On one exposed loop of aspartate 1-decarboxylase sat an aspartate, and against it our starting nanobody laid a lysine, a tyrosine and a tryptophan. Let me take you through what happened as that nanobody was mutated.

Here was the target: MMRTLFKSKIHRATVTQADLHYVGSVTVDAALMEAADLLPGELVHIVDIDNGARLETYVIEGERGSGVIGINGAAAHLVHPGDLVILISYAQVDDAEARAFVPRVVHVDADNRIVALGSDASAPVPGSRTERSPQAVVAGG

And here was the starting binder: EVQLVESGGGLVQAGESLRLSCAASGSSISNSVVGWYRQPPGKQREGVAAILTSGRIWYAESVKGRFAISKANAKNTVYLQMNSLRPEDTAVYYCKVQEGTDIYWGQGTQVTVSS

Backbone model:
Amino acid sequence: MMRTLFKSKIHRATVTQADLHYVGSVTVDAALMEAADLLPGELVHIVDIDNGARLETYVIEGERGSGVIGINGAAAHLVHPGDLVILISYAQVDDAEARAFVPRVVHVDADNRIVALGSDASAPVPGSRTERSPQAVVAGG
Amino acid sequence: EVQLVESGGGLVQAGESLRLSCAASGSSISNSVVGWYRQPPGKQREGVAAILTSGRIWYAESVKGRFAISKANAKNTVYLQMNSLRPEDTAVYYCKVQEGTDIYWGQGTQVTVSS
């Protein structure tokens, strides 16, 4: 049995550019791709924190160290420069492997520089004053 | 505590102008991403304009050439000048300030443009 598991996320990155006239994709700083185990052409989900939009596209490699998160094509109607996004990848993992599978969590600052690497999908951005862990959800509350 | 207070909304005729202000407290906007979003009746919140930490300014295509975002760091205030208003600009307008990866929203100010 194969399971679809959360593989990686780039958590709360800032969109740096968007252009309707580029071929549909998302351009991602190569350093972020490596940290999040993303290959060129890999499927990602993008969740926009600012407006609640969610979409799927594929990754194109951007200049290493640039901090680029570029929204290309029709997605630029939904996801805009200055928005916070989460880029999420999933993996198909055999059931036996799935039980020991460890995801990658990439935390970044406002310039999209990596500030922490981890494996806890529920972890807030380090030092955040507003983000809360879902582990703190009160049952029945 | 970070607070954002929008003002300057109201009822205007098509073709008129409004200037929205967003006064921030508890956070400095100097090194923050700032922006304006709007929620038209019965629709999702959508982006209007933003100033990134780099100073780059972005506008939605529907407002480009008519709206201007600015900020006054000394006053810790974000502005949206809205010219040539149209009925489709009718919405609740929200100010956003992003400090690091923390997003703060104002309570919103109503803008209504009658035909």

Every structure and binding outcome I describe was computed, with no experiment behind it. Numbering ran sequentially along each chain, without an antibody scheme, making that aspartate the target's D50. Mutations were always in the binder, and each design was built on the best so far, the baseline.

We began with L to Y at position 52, in CDR2. Against the baseline, this was probably a far weaker binder. The leucine had nestled against the target's T16, P81 and G82, whereas the tyrosine design could not be docked reliably. Perhaps the ring was too large for that spot.

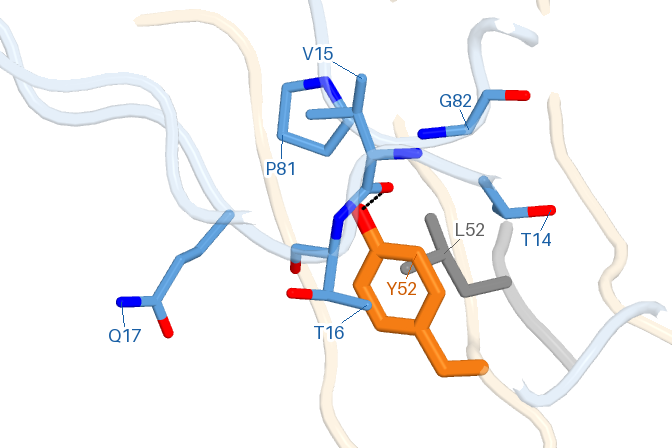
L to Y at position 52 near target T16, P81 and G82, with the old side chain gray, the new one orange and target residues blue. The close-ups each come from a single predicted structure, whose polar contacts are dashed; the text counts only contacts that most of the models share.

Next came G to D at position 26, in CDR1, with D to Y at position 102, in CDR3. Our model estimated that the pair sharply diminished binding, and it found no dependable pose. G26 had only grazed the target's R129, while D102 had hydrogen-bonded along the loop from S128 to T130. I suspected position 102, though this design could not separate the mutations.

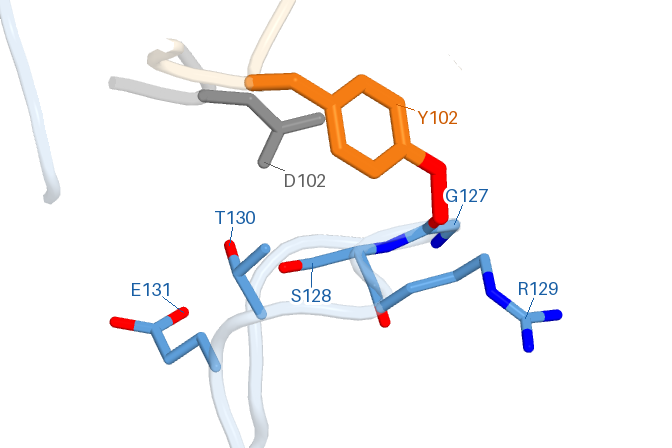
D to Y at position 102 beside target S128, R129 and T130.

According to the structural model, K to D at position 96, in CDR3, greatly decreased binding. The lysine had formed a salt bridge with the target's D50 and a hydrogen bond to the G82 backbone. No trustworthy pose remained, plausibly because an acid now faced the acidic D50 and D83.

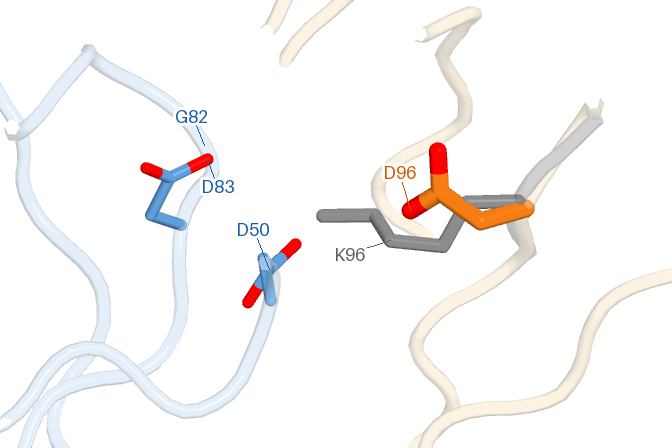
K to D at position 96, laid onto the earlier pose, with target D50, G82 and D83.

What D to F at position 102 did to predicted binding was weaken it severely, leaving the placement uncertain. A phenyl ring could not supply the aspartate's hydrogen bonds to the target loop, and here no second mutation clouded the result.

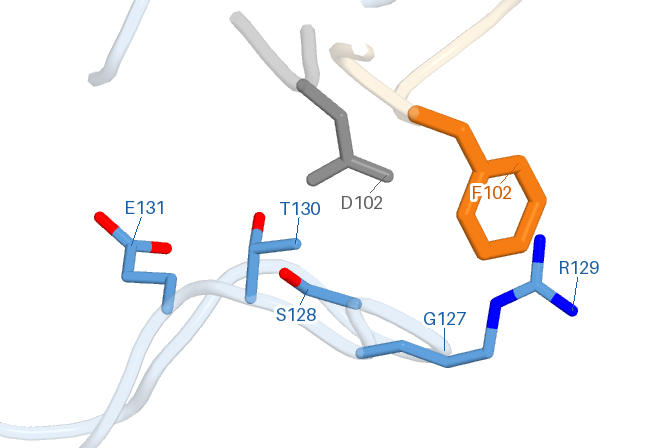
D to F at position 102 beside target S128, R129 and T130.

Put simply, R to T at position 56, in CDR2, with E to L at position 99, in CDR3, left the modelled binder sticking about as before. Yet R56's hydrogen bond to the target's T16 backbone disappeared, as did E99's salt bridge and D102's packing with target R129. Neither new residue made lasting contact, so the contacts did not explain the tie. The baseline stood.

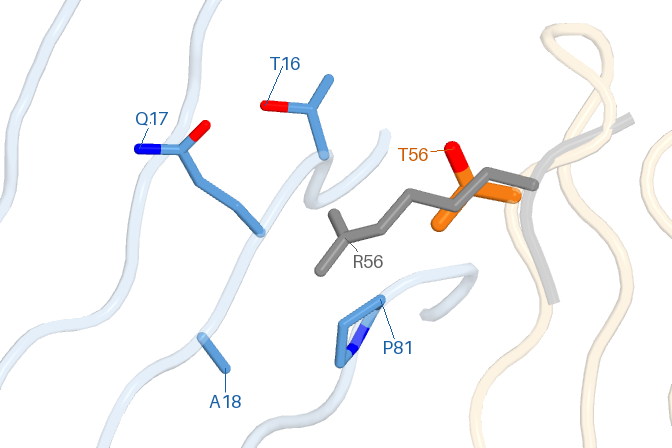
R to T at position 56 near target T16 and Q17.

With T to Y at position 101, in CDR3, the variant was probably much weaker than the baseline. The threonine had rested against the target's R12 and D109, its backbone hydrogen-bonded to R12. The tyrosine design had no convincing pose, suggesting too little room for a ring.

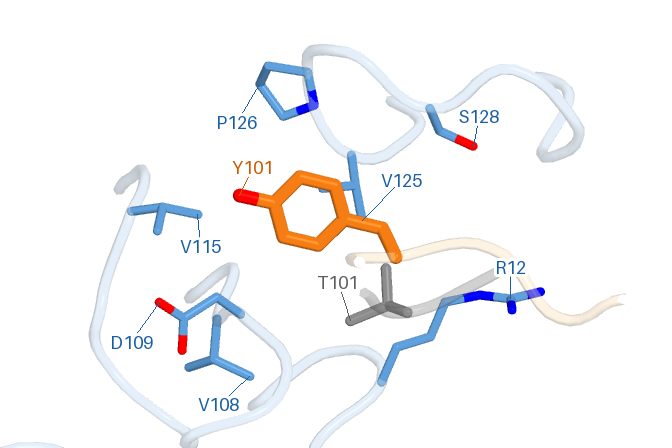
T to Y at position 101 near target R12 and D109.

Our model estimated that V to I at position 33, in CDR1, hardly changed binding. Either side chain touched the target's G82, although the binder's T53 lost its hydrogen bond to target D111. The extra carbon apparently bought nothing, and valine stayed.

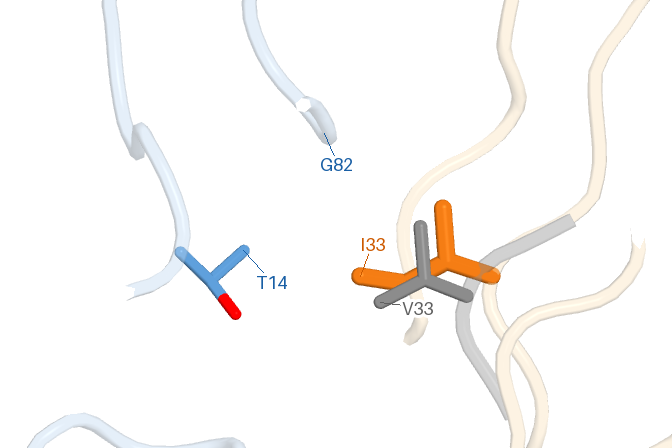
V to I at position 33 near target T14 and G82.

Then came Q to I at position 98 with G to Y at position 100, both in CDR3. According to the structural model, they increased binding. I98 gave up the glutamine's hydrogen bond to target T14 but still leaned on L84. Where glycine had just brushed target A110, Y100 spread across D109, V115 and V125 through G127, hydrogen-bonding to the P126 backbone. Elsewhere, the binder's K96 gained a salt bridge to D83, its I103 shifted from I49 to D50, and its Y37 lost a hydrogen bond to D50. Covering more surface may have helped, but neither mutation was tested alone. Both entered the baseline.

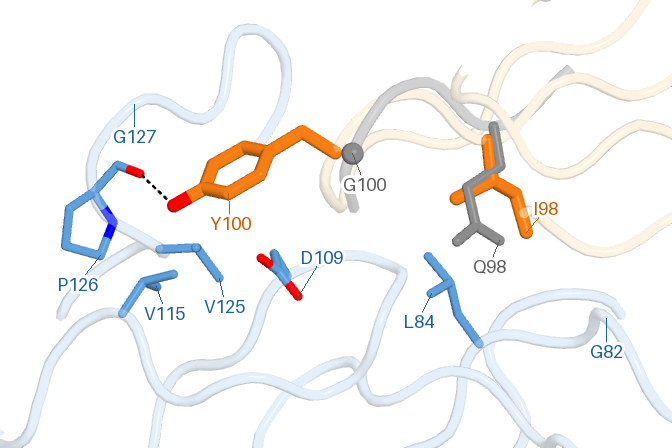
G to Y at position 100 and Q to I at position 98, with target L84, D109, V115 and V125 through G127.

What K to N at position 96 did to computed binding was weaken it drastically, with no reliable pose. The lysine had been bridging the target's D50 and D83. Since a neutral replacement fared badly, as the acidic one had, the site seemed to need lysine's positive charge, its reach, or both.

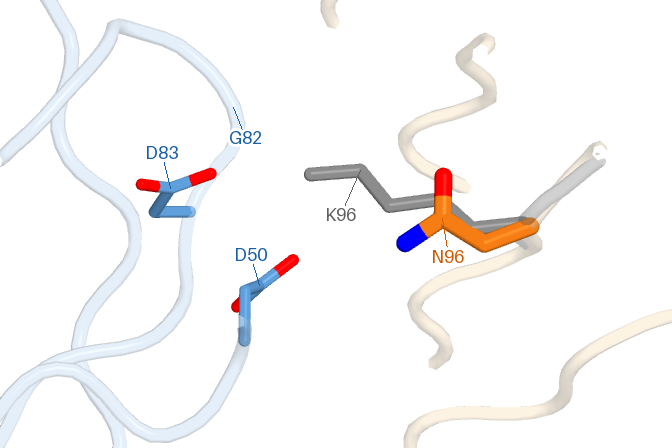
K to N at position 96, laid onto the earlier pose, with target D50, G82 and D83.

Put simply, T to R at position 53, in CDR2, made the binder stick more tightly in the model. A hydrogen bond to the target's D111 became a salt bridge, and the long side chain lay against A110. The binder's Y37 picked up target N51, while its Y100 and T101 lost packing on V115 and R12, respectively. Charge pairing likely outweighed those losses, and R53 joined the baseline.

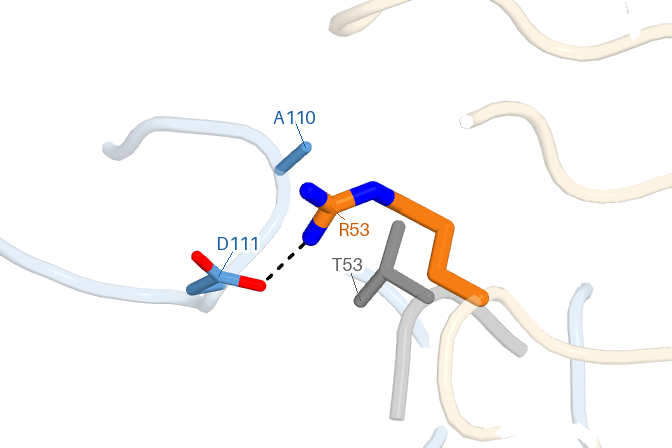
T to R at position 53 with target A110 and D111.

Compared with that baseline, D to N at position 102 probably gave a weaker binder. Asparagine still hydrogen-bonded to the target's S128 and T130, but lost the T130 backbone bond and the packing on R129 and T130. The binder's Y104 gained a hydrogen bond to R129, while its R56 and Y100 slipped off Q17 and G127. Keeping the shape apparently softened the loss without replacing the charge.

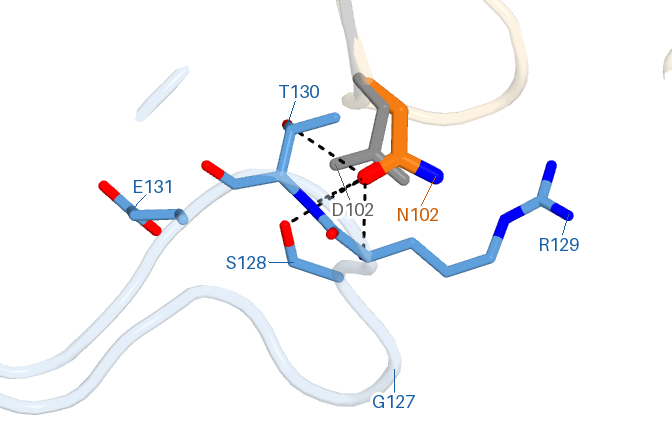
D to N at position 102 beside target S128, R129 and T130.

Our model estimated that E to L at position 99, now alone, greatly diminished binding. The salt bridge to target R129 vanished, leucine found no stable partner, and the binder's Y37 lost its hydrogen bond to N51. Remember that this mutation had been tolerated alongside T56 in the starting binder, so its cost seemed to depend on the surrounding sequence.

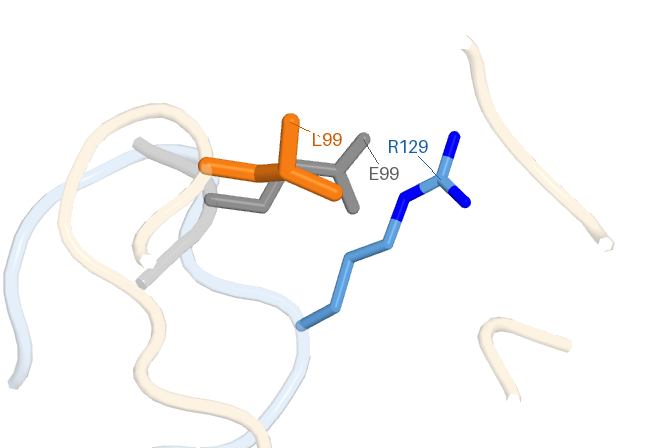
E to L at position 99 with target R129.

According to the structural model, I to L at position 103, in CDR3, increased binding. Isoleucine had been resting on the target's D50, and leucine reached I49 as well. Moving the branch outward presumably suited that hydrophobic neighbor, and L103 was carried forward.

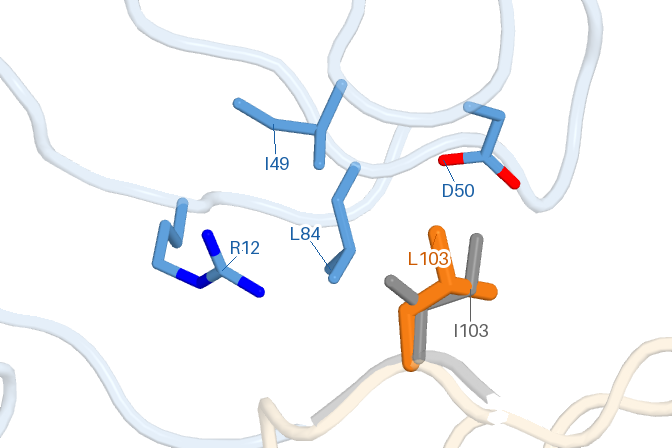
I to L at position 103 near target I49 and D50.

What L to V at position 52 and L to N at position 103 together did to expected binding was weaken it badly, leaving no credible pose. Shorter valine may have fallen short of the target's T16, P81 and G82, and polar asparagine may have suited I49 poorly. Either could have been responsible.

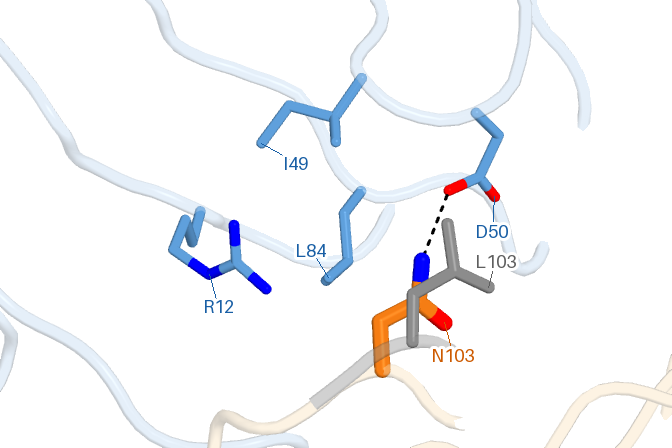
L to N at position 103 near target I49 and D50.

Put simply, D to E at position 102 with L to I at position 103 made the modelled binder stick far less tightly. Glutamate kept the hydrogen bonds but stopped packing against the target's R129 and T130, while isoleucine left I49 and D50 for R12 and L84. The binder's Y37 traded N51 for a hydrogen bond to D50, and V33 lost G82, despite new contacts from R45 and R53. Isoleucine had already ranked below leucine, so I could not blame glutamate alone.

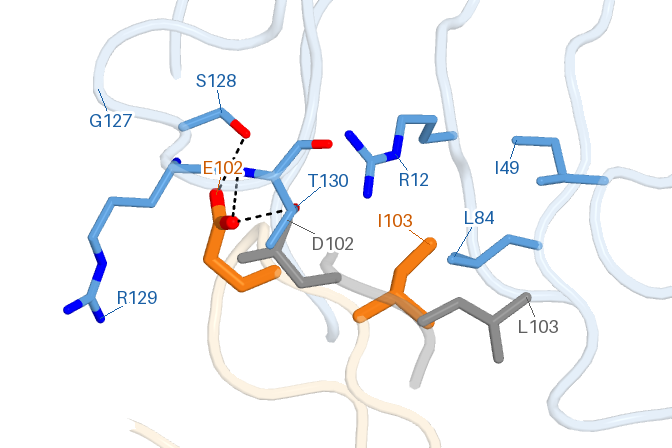
D to E at position 102 and L to I at position 103, with target R12, I49, L84 and S128 through T130.

The best design therefore carried R53, I98, Y100 and L103. It had a confidently modelled interface and was predicted to bind far better than the start.

Here was its sequence: EVQLVESGGGLVQAGESLRLSCAASGSSISNSVVGWYRQPPGKQREGVAAILRSGRIWYAESVKGRFAISKANAKNTVYLQMNSLRPEDTAVYYCKVIEYTDLYWGQGTQVTVSS

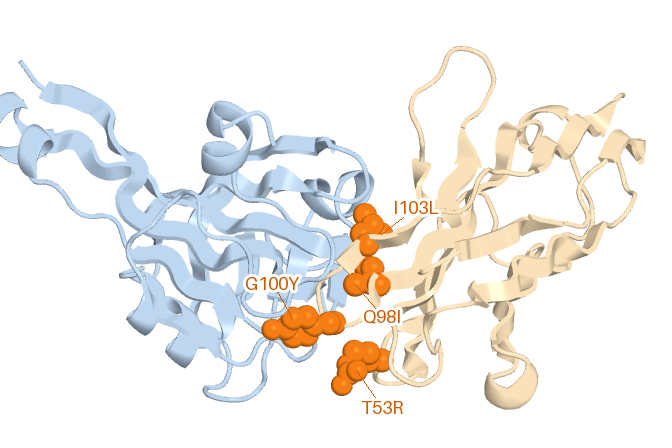
The final complex, with the target pale blue, the binder pale orange and side chains that differ from the start as orange spheres.

So what did this target want? The predictions favored matched charges: binder K96 against D50 and D83, R53 against D111 and, at least in the later baseline, E99 against R129. They favored aspartate at 102 for the S128 to T130 loop, leucine at 52 against P81 and G82, and leucine at 103 against I49. Y100, lying over D109 and V125 through G127, was favored together with I98 on L84. They argued against removing the charge at 96 or 102, and against placing the aromatic rings we tried at 52, 101 or 102.